Interviewer: How does an antibody grip a surface where acidic side chains, arginines and hydrophobic groups sit side by side, each needing a different partner? That is the problem posed by this site on a bacterial bleomycin resistance protein.

The target sequence is: MAIIPTVKCSAIARSIAFYTEVLDFEVRREWSDKTDPGFAWLIRAGDVLHLSSHSGDGVFGQAVVVEVTGIDALFETFLSRGLKTPASPDSPVHEGPLDQSWGTREFYVDDPDGNTLRFTQR

The starting antibody Fv is: VH: EVQLVQSGAEVKKPGASVKVSCKASGYTFTNYAMHWVRQAPGQGLEWIGYILPKNGITTYRRKFQGRVTMTADTSTSTVYMELSSLRSEDTAVYYCARDDEDTYAFAYWGQGTLVTVSS VL: DVQVTQSPSSLSASVGDRVTITCRSSQSITVVDDMNFLSWYLHKPGKAPQLLIYEASNRASGVPDRFSGSGSGTDFTLTISSLQPEDFATYYCQQLLYKPYTFGQGTKVEIK

Folding the sequences together gives this model.
């Protein structure tokens, strides 16, 4: 059994492209819509995430933790695929992996709708 | 009908580069990733990486990072794989393969290109 | 990397024999209990590999019904119910969930 997060998006095709082309997700095309309002099944490293552009399926600005290994190389890979990093003195963890005082190493990625994926290496 | 047609066999010396082409037809070229797989003599199949022809995004297996370059030409529906700093262990048959929307498997393969690296 | 190990590495069989090849993944390649990221290929020298089975149990288009696949999690099986002369070849499994997409070492099926 698993808990599957649903992340709200405004344009399902755009979000599918971002997650699959940049962040190593794969789309289960048989269970996923290409037009809005729509719903998609994304898979990364054996874990499932849902995208929804239906008005009743959540709110923007959600955070999701994604546990990973090799976090520094992963970040460089995402940059090579066109990941943008906003310069922000209030959130240096968006600019690349940082060691946190609680013992993890993390970087954050905002999707096209302002949801945040927190890539975390323990 | 989906067809993947590769360039002909190559003989190279150690330290050289080789560029293998794979021309696609029978489908919308920019809708699917193109993968490369090789088989050295007496060995099994080894996945090298893929390219997304739509935007040129690539992913390479770590052992090939820095030596392999994949490109796509959408005007000719052709992908290329270039392998540099060739060694004798790079002698292999190189295949392009397309994944399939419905199977998540490599349903379509090129005929293969033998690359021989010898002094 | 996810390792995929085939057994046996080779076997000898006669036409008409039932052949079973196993494939074990170093970690589960099943998602949500029903998505199995495992394919089987047939490969003959001088030819491109041919997809036989996708998602562990589905025959690809044009593949005879003597080929069947089963399994989930880490353990998968390809069965050829009655071996034909054209089936003498090397068979590979492949996992497609984790990059790099790794193949098994191959199982060579030879005429007895």
């Amino acid at each position: 059994m698993a808990i599957i997060p649903t992340v709200k998006c405004s344009a399902i095709a755009r979000s599918i492209a971002f997650y699959t082309e940049v962040l190593d997700f794969e789309v289960r095309r048989e269970w996923s819509d290409k037009t809005d309002p729509g719903f998609a099944w994304l898979i990364r490293a054996g874990d499932v995430l849902h995208l929804s552009s239906h008005s009743g399926d959540g709110v923007f600005g959600q955070a999701v933790v994604v546990e990973v290994t090799g976090i520094d190389a992963l970040f460089e890979t995402f940059l090579s695929r066109g990941l943008k990093t906003p310069a922000s003195p209030d959130s240096p963890v968006h600019e690349g992996p940082l060691d946190q005082s609680w013992g993890t190493r993390e970087f954050y990625v905002d999707d096209p709708d302002g949801n945040t994926l927190r890539f975390t290496q323990r | 009908e989906v067809q993947l047609v590769q360039s002909g066999a190559e003989v190279k010396k150690p330290g050289a580069s080789v560029k293998v082409s794979c021309k696609a037809s029978g489908y919308t070229f920019t809708n699917y990733a193109m993968h490369w797989v090789r088989q050295a003599p007496g060995q099994g199949l080894e996945w090298i990486g893929y390219i997304l022809p739509k935007n040129g995004i690539t992913t390479y297996r770590r052992k090939f990072q820095g030596r392999v370059t994949m490109t796509a030409d959408t005007s000719t529906s052709t992908v290329y794989m270039e392998l540099s700093s060739l060694r004798s262990e790079d002698t292999a048959v190189y295949y392009c393969a397309r994944d399939d929307e419905d199977t998540y498997a490599f349903a379509y393969w090129g005929q293969g290109t033998l690359v021989t690296v010898s002094s | 990397d996810v390792q995929v190990t085939q057994s046996p590495s080779s076997l000898s069989a006669s036409v008409g024999d039932r052949v079973t090849i196993t494939c074990r993944s170093s970690q589960s390649i099943t998602v949500v209990d029903d998505m199995n990221f495992l394919s089987w290929y047939l490969h003959k020298p001088g030819k491109a590999p041919q997809l036989l089975i996708y998602e562990a149990s589905n025959r690809a288009s044009g593949v005879p019904d003597r080929f069947s696949g089963s399994g989930s999690g880490t353990d998968f099986t390809l069965t050829i119910s009655s071996l034909q002369p054209e089936d003498f070849a090397t068979y590979y499994c492949q996992q497609l969930l984790y990059k790099p997409y790794t193949f098994g070492q191959g199982t060579k099926v030879e005429i007895k």

Designer: The structures and binding effects here are all computed, and it would take experiments to confirm them. Numbering runs sequentially along each chain, without an antibody scheme.

Interviewer: The starting Fv is the current lead. How do you rate heavy-chain Y104W with light-chain Y98S?

Designer: Very harmful to binding, the prediction says. Y104, in CDR-H3, hydrogen-bonds to the backbone of target V27 and R29 and lies against R28. Y98, in CDR-L3, touches target A45 and bonds to its backbone. The variant has no reliable pose. Tryptophan may fit poorly against the target strand, but its effect can't be separated from the serine's.

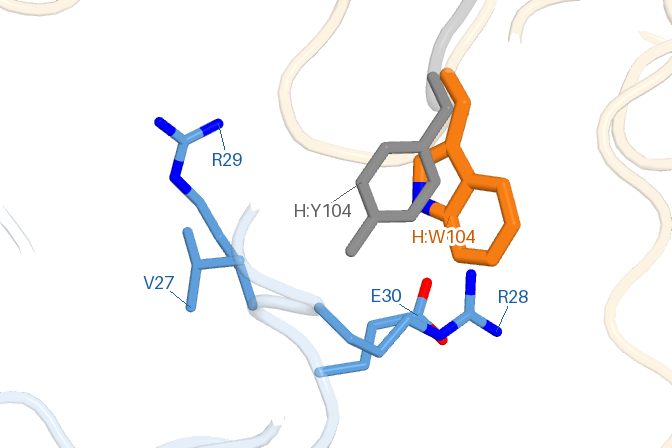
Heavy-chain Y104W overlaid on the lead's pose, with the old side chain gray, the new one orange and target V27, R28, R29 and E30 blue. Dashes in these pictures mark polar contacts in a single prediction; the text goes by what most predictions agree on, which may be fewer bonds.

Interviewer: After heavy-chain I57W with light-chain L97F, does the antibody bind more or less avidly?

Designer: Far less avidly, by prediction. I57, in CDR-H2, rests against the target's helical residues E21 and R81, while L97, in CDR-L3, meets target G46 in a loop. Both replacements are bulky aromatics, so crowding is plausible, though no dependable complex emerges to show it.

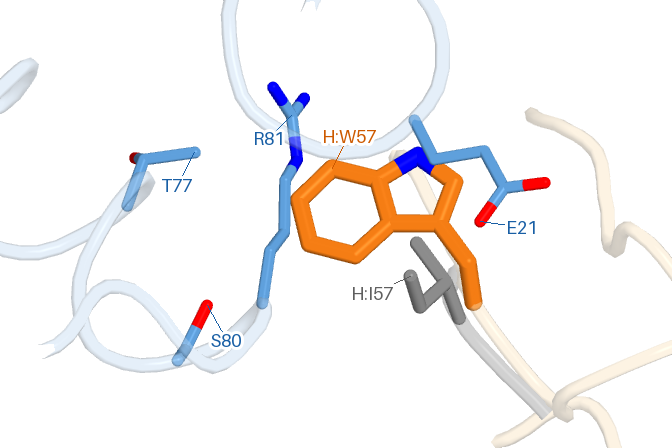
Heavy-chain I57W overlaid on the lead's pose, near target E21, T77, S80 and R81.

Interviewer: Is light-chain L97V/K99H worth pursuing?

Designer: No, it is predicted to bind much worse. K99, also in CDR-L3, forms a salt bridge with target D24, and histidine is shorter and mostly neutral. Valine may likewise fall short of target G46. Both are inferences, since the variant's placement is uncertain.

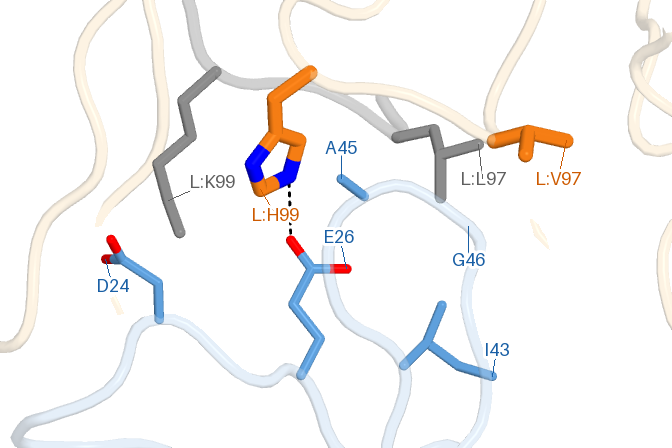
Light-chain L97V/K99H with target D24, E26, I43, A45 and G46.

Interviewer: Does heavy-chain E101D with light-chain Y101K retain less affinity than the current lead?

Designer: Yes, far less is predicted, and the new contacts are unresolved. Heavy-chain E101 leans on target R29 and pairs with target K34; aspartate keeps the charge with less reach. Light-chain Y101 hydrogen-bonds to target E26. Lysine looks attractive beside that acid, but may not reproduce the geometry of a rigid ring.

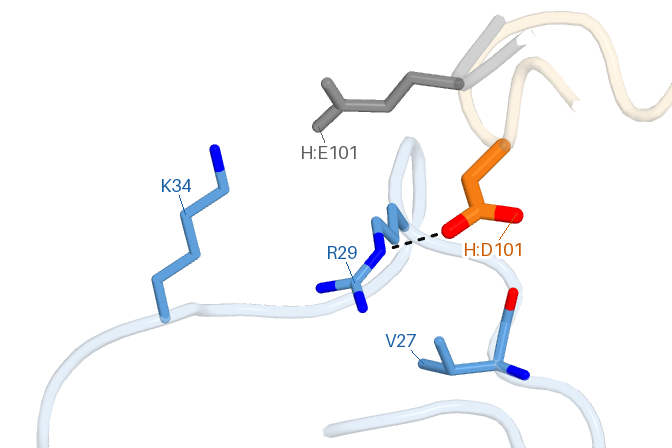
Heavy-chain E101D with target V27, R29 and K34.

Interviewer: What is your rating of heavy-chain L52K/Y104D?

Designer: Strongly detrimental, as modelled, with no settled pose. L52, in CDR-H2, lies against target E21, so lysine might offer a charge pair. Any such benefit fails to rescue a variant that also swaps the aromatic ring beside target R28 for a short acid.

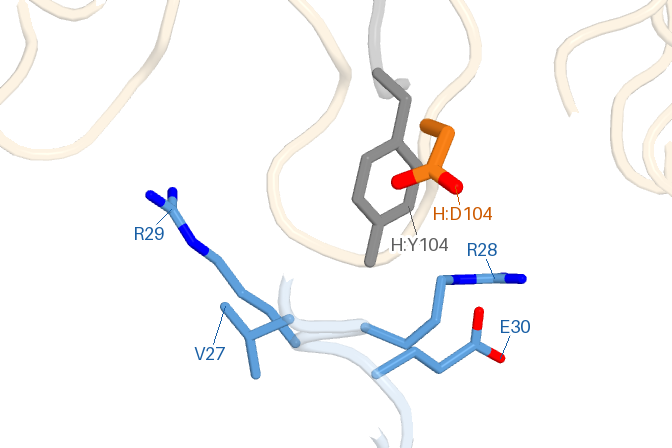
Heavy-chain Y104D with target V27, R28, R29 and E30.

Interviewer: Is binding tighter or looser after light-chain F37Y/K99N?

Designer: Much looser, the calculation suggests. F37, in CDR-L1, only grazes target I43, and tyrosine adds a hydroxyl that needs accommodating. Neutral asparagine can't keep K99's salt bridge to target D24. That is a plausible cost, but there is no trustworthy structure to check it against.

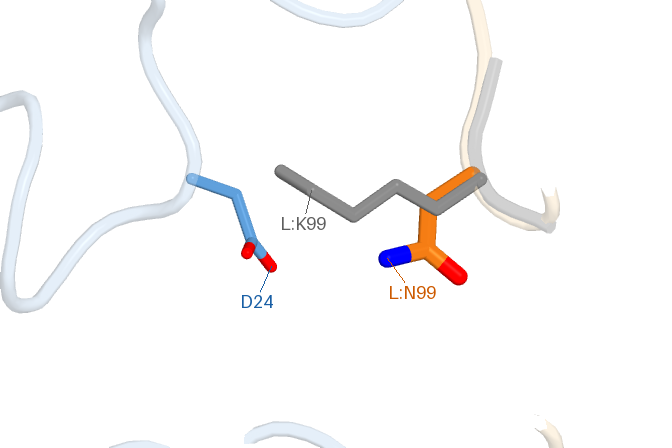
Light-chain K99N overlaid on the lead's pose, beside target D24.

Interviewer: Does heavy-chain E101A/D102K merit following up?

Designer: No, its expected binding is far weaker, and its position is unclear. Alanine gives up E101's salt bridge with target K34. D102 just brushes target E30, which lysine might seem to suit, but removing both acids probably leaves CDR-H3 a poorer match for the target's nearby basic residues.

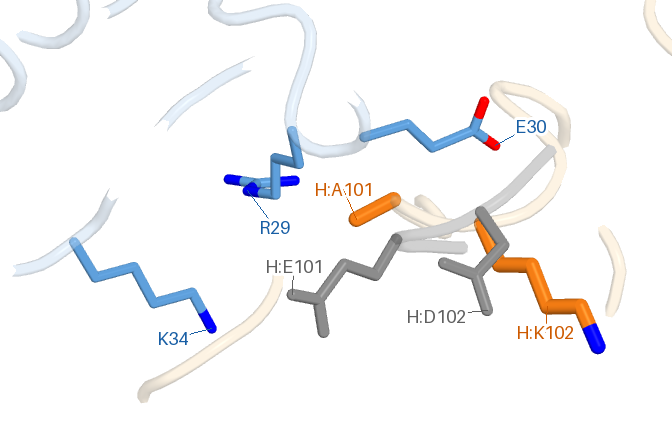
Heavy-chain E101A/D102K overlaid on the lead's pose, near target R29, E30 and K34.

Interviewer: Does heavy-chain E101R/Y104F give up affinity relative to the current lead?

Designer: Yes, a great deal, by computation. Arginine puts a positive charge where glutamate meets target R29 and K34, which suggests repulsion. Phenylalanine keeps Y104's ring and drops its hydroxyl. With paired mutations and no reliable pose, the hydroxyl's own worth stays unknown.

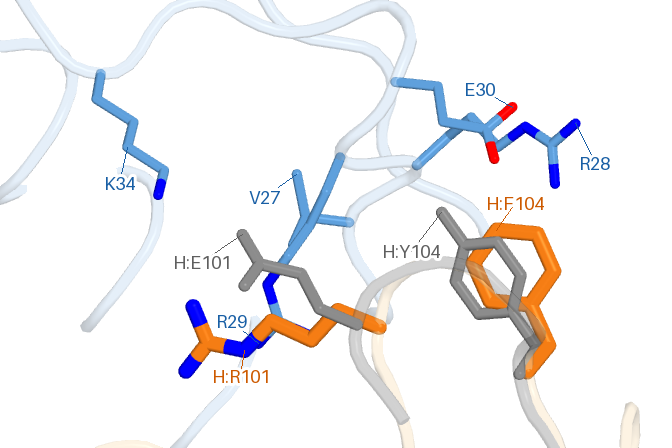
Heavy-chain E101R/Y104F overlaid on the lead's pose, near target V27, R28, R29, E30 and K34.

Interviewer: How would you judge heavy-chain L52K with light-chain M35F?

Designer: Very damaging to predicted binding. M35, in CDR-L1, nestles among target R28, W31 and I43. Flexible methionine can follow an uneven surface where a rigid ring may not. However, the new contacts can't be assigned, and L52K again changes the packing at target E21, so either mutation could be responsible.

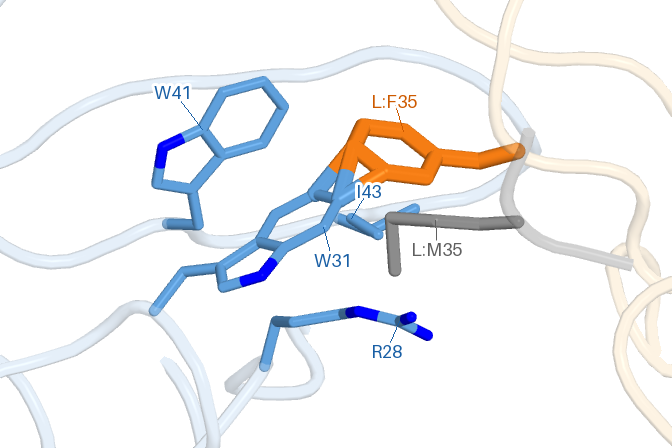
Light-chain M35F with target R28, W31, W41 and I43.

Interviewer: With heavy-chain K54H and light-chain K99R, is the hold stronger or weaker?

Designer: Much weaker in the prediction, with no convincing arrangement. K54, in CDR-H2, forms a salt bridge with target E21 that histidine would struggle to keep. Arginine preserves K99's charge for target D24, but its broader tip may fit badly there.

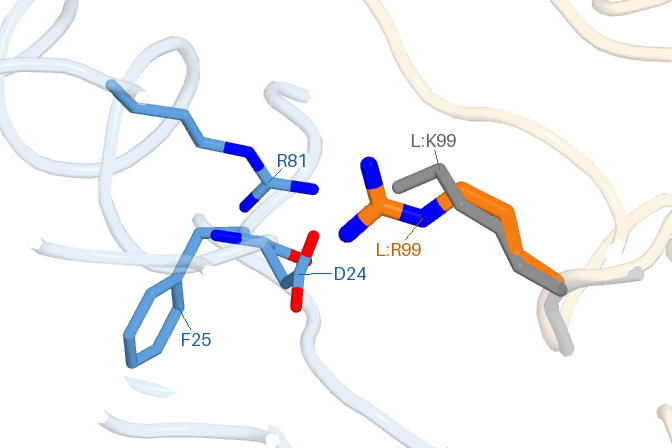
Light-chain K99R overlaid on the lead's pose, near target D24, F25 and R81.

Interviewer: Would you take heavy-chain A105S with light-chain L97F further?

Designer: No, computed binding falls steeply and the complex is ill defined. A105 has no stable target contact, so serine might act through the shape of CDR-H3. L97F appears in another losing pair, which hints that leucine fits better against target G46 without proving it.

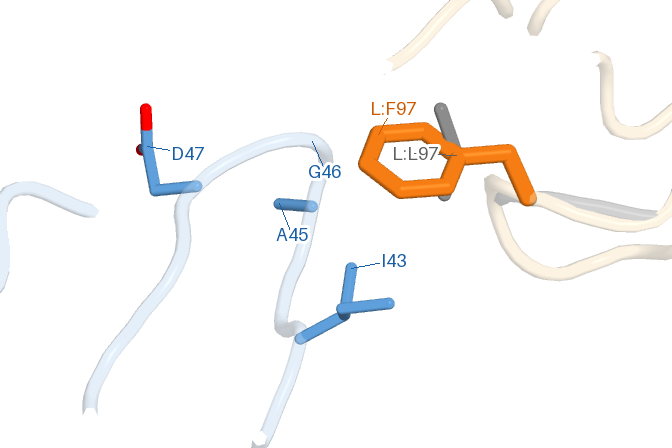
Light-chain L97F overlaid on the lead's pose, near target I43, A45, G46 and D47.

Interviewer: Does heavy-chain N31D with light-chain Y98T keep less affinity than the current lead?

Designer: No, it is predicted to hold far more, and it becomes the current lead. Heavy-chain position 31, in CDR-H1, makes no lasting target contact before or after. Threonine loses Y98's packing and hydrogen bond at target A45. Meanwhile heavy-chain Y104 gains packing against target R29 and loses its bond to the target V27 backbone. These contacts don't explain the gain, though they show that Y98 is dispensable in this pairing.

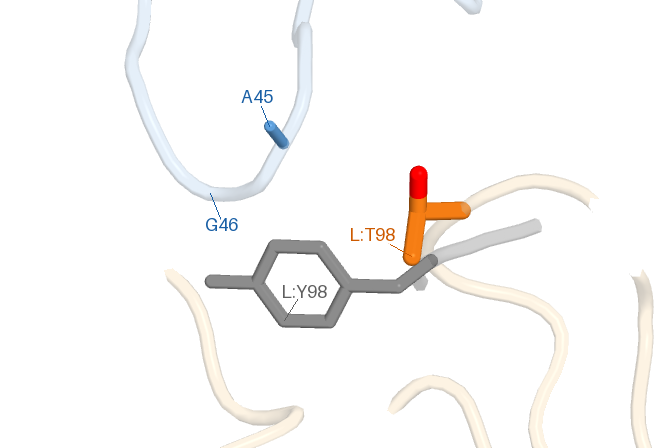
Light-chain Y98T with target A45 and G46.

Interviewer: On that background, how do you rate heavy-chain A107D with light-chain L96R?

Designer: Highly beneficial, as predicted, so both join the current lead. L96, in CDR-L3, has no stable target contact, whereas arginine forms a salt bridge with target E26. Heavy-chain position 107, in CDR-H3, engages the target steadily with neither side chain.

Elsewhere, light-chain D34 gains a salt bridge to target R28, and heavy-chain E101 switches its bridge from target K34 to R29. Heavy-chain Y104 regains the target V27 backbone while releasing its bond and packing at R29. Better charge pairing is a reasonable explanation, but this round doesn't isolate either mutation.

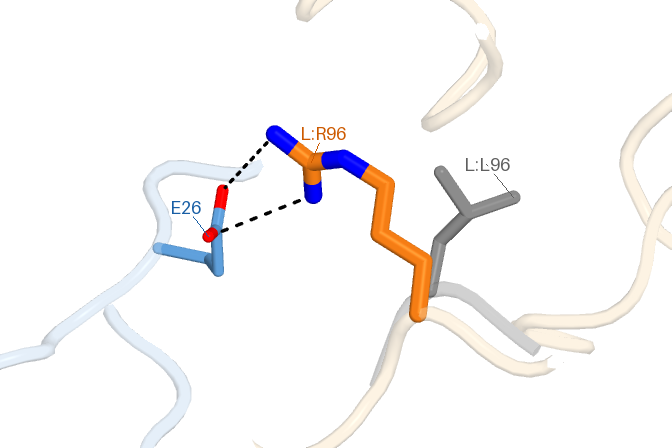
Light-chain L96R with target E26.

Interviewer: After heavy-chain L52N/Y104D, does it bind more or less avidly?

Designer: Far less avidly, as modelled, so the current lead stays. Asparagine trades L52's packing for a hydrogen bond to target E21, but heavy-chain K54 loses its salt bridge there. Aspartate scarcely reaches target V27 and R28, where Y104 bonds and packs, and light-chain D34 loses its bridge to that arginine.

Light-chain V32 also shifts from target W31 to W41, while light-chain M35 and F37 pick up target W41 and I43, respectively. That new packing apparently can't repay the losses.

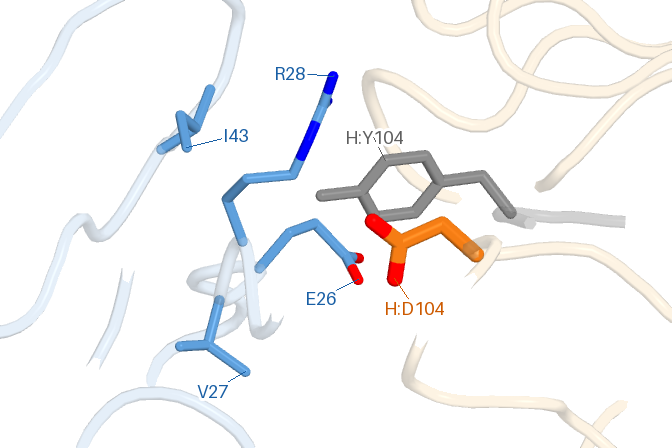
Heavy-chain Y104D with target E26, V27, R28 and I43.

Interviewer: Is heavy-chain D102G with light-chain V31L worth pursuing?

Designer: No, it is expected to bind much worse, and neither mutation is kept. D102 only skims target R29 in the current lead, but glycine could loosen CDR-H3. V31, in CDR-L1, fits against target I43 and G46, where leucine may be too long. Without a dependable pose, both ideas remain conjecture.

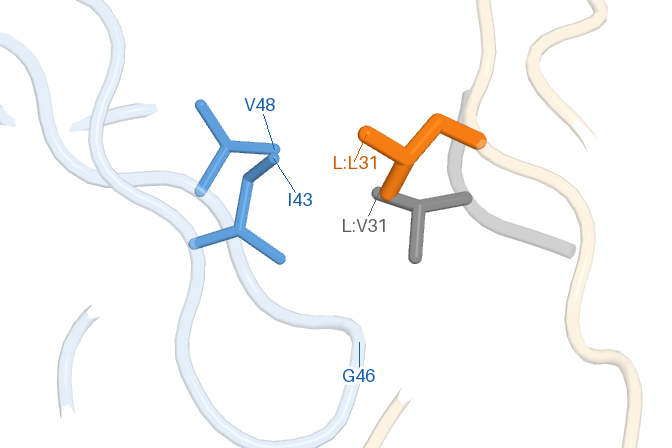
Light-chain V31L with target I43, G46 and V48.

Interviewer: Which design ranks highest overall?

Designer: The one carrying heavy-chain N31D/A107D and light-chain L96R/Y98T. Its predicted binding is far better than the start's, and its interface is modelled with confidence. In this complex, light-chain T98 does rest against target A45.

Its sequence is: VH: EVQLVQSGAEVKKPGASVKVSCKASGYTFTDYAMHWVRQAPGQGLEWIGYILPKNGITTYRRKFQGRVTMTADTSTSTVYMELSSLRSEDTAVYYCARDDEDTYAFDYWGQGTLVTVSS VL: DVQVTQSPSSLSASVGDRVTITCRSSQSITVVDDMNFLSWYLHKPGKAPQLLIYEASNRASGVPDRFSGSGSGTDFTLTISSLQPEDFATYYCQQRLTKPYTFGQGTKVEIK

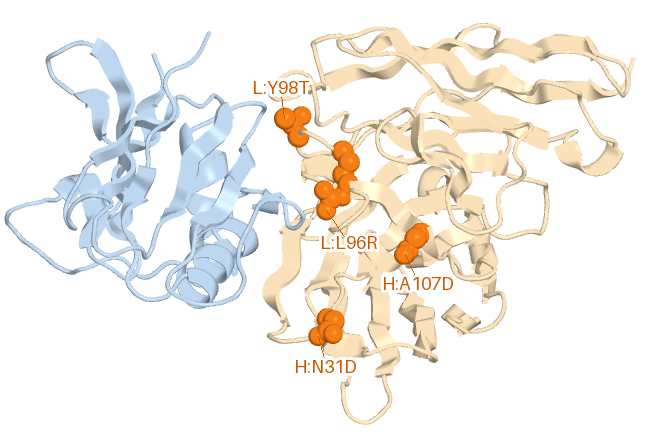
The whole final complex, with the target pale blue, the binder pale orange and the side chains that differ from the start as orange spheres.

Interviewer: What does this target want from a binder?

Designer: The predictions favor opposite charges with suitable reach. Heavy-chain K54 and light-chain K99 and R96 meet target E21, D24 and E26, respectively. Light-chain D34 and E55 answer target R28, and heavy-chain E101 answers target R29. Hydrogen bonds add support, from heavy-chain N55 and T59 to target E21 and R81, and from light-chain Y101 to target E26.

They also favor tyrosine at heavy-chain 104, along target V27 and R28, and moderately sized nonpolar side chains for packing. Light-chain V31, V32, M35 and L97 cover the patch formed by target W31, I43, A45 and G46, while heavy-chain L52 and I57 lie against the target's helices. Threonine serves at light-chain 98.

Variants that put bulky rings at those packing positions, shorten or reverse the acid at heavy-chain 101, or replace heavy-chain Y104 or the bridging lysines are all predicted to fare poorly, even when the swap looks conservative. Because the mutations come in pairs, each single-position preference remains an inference.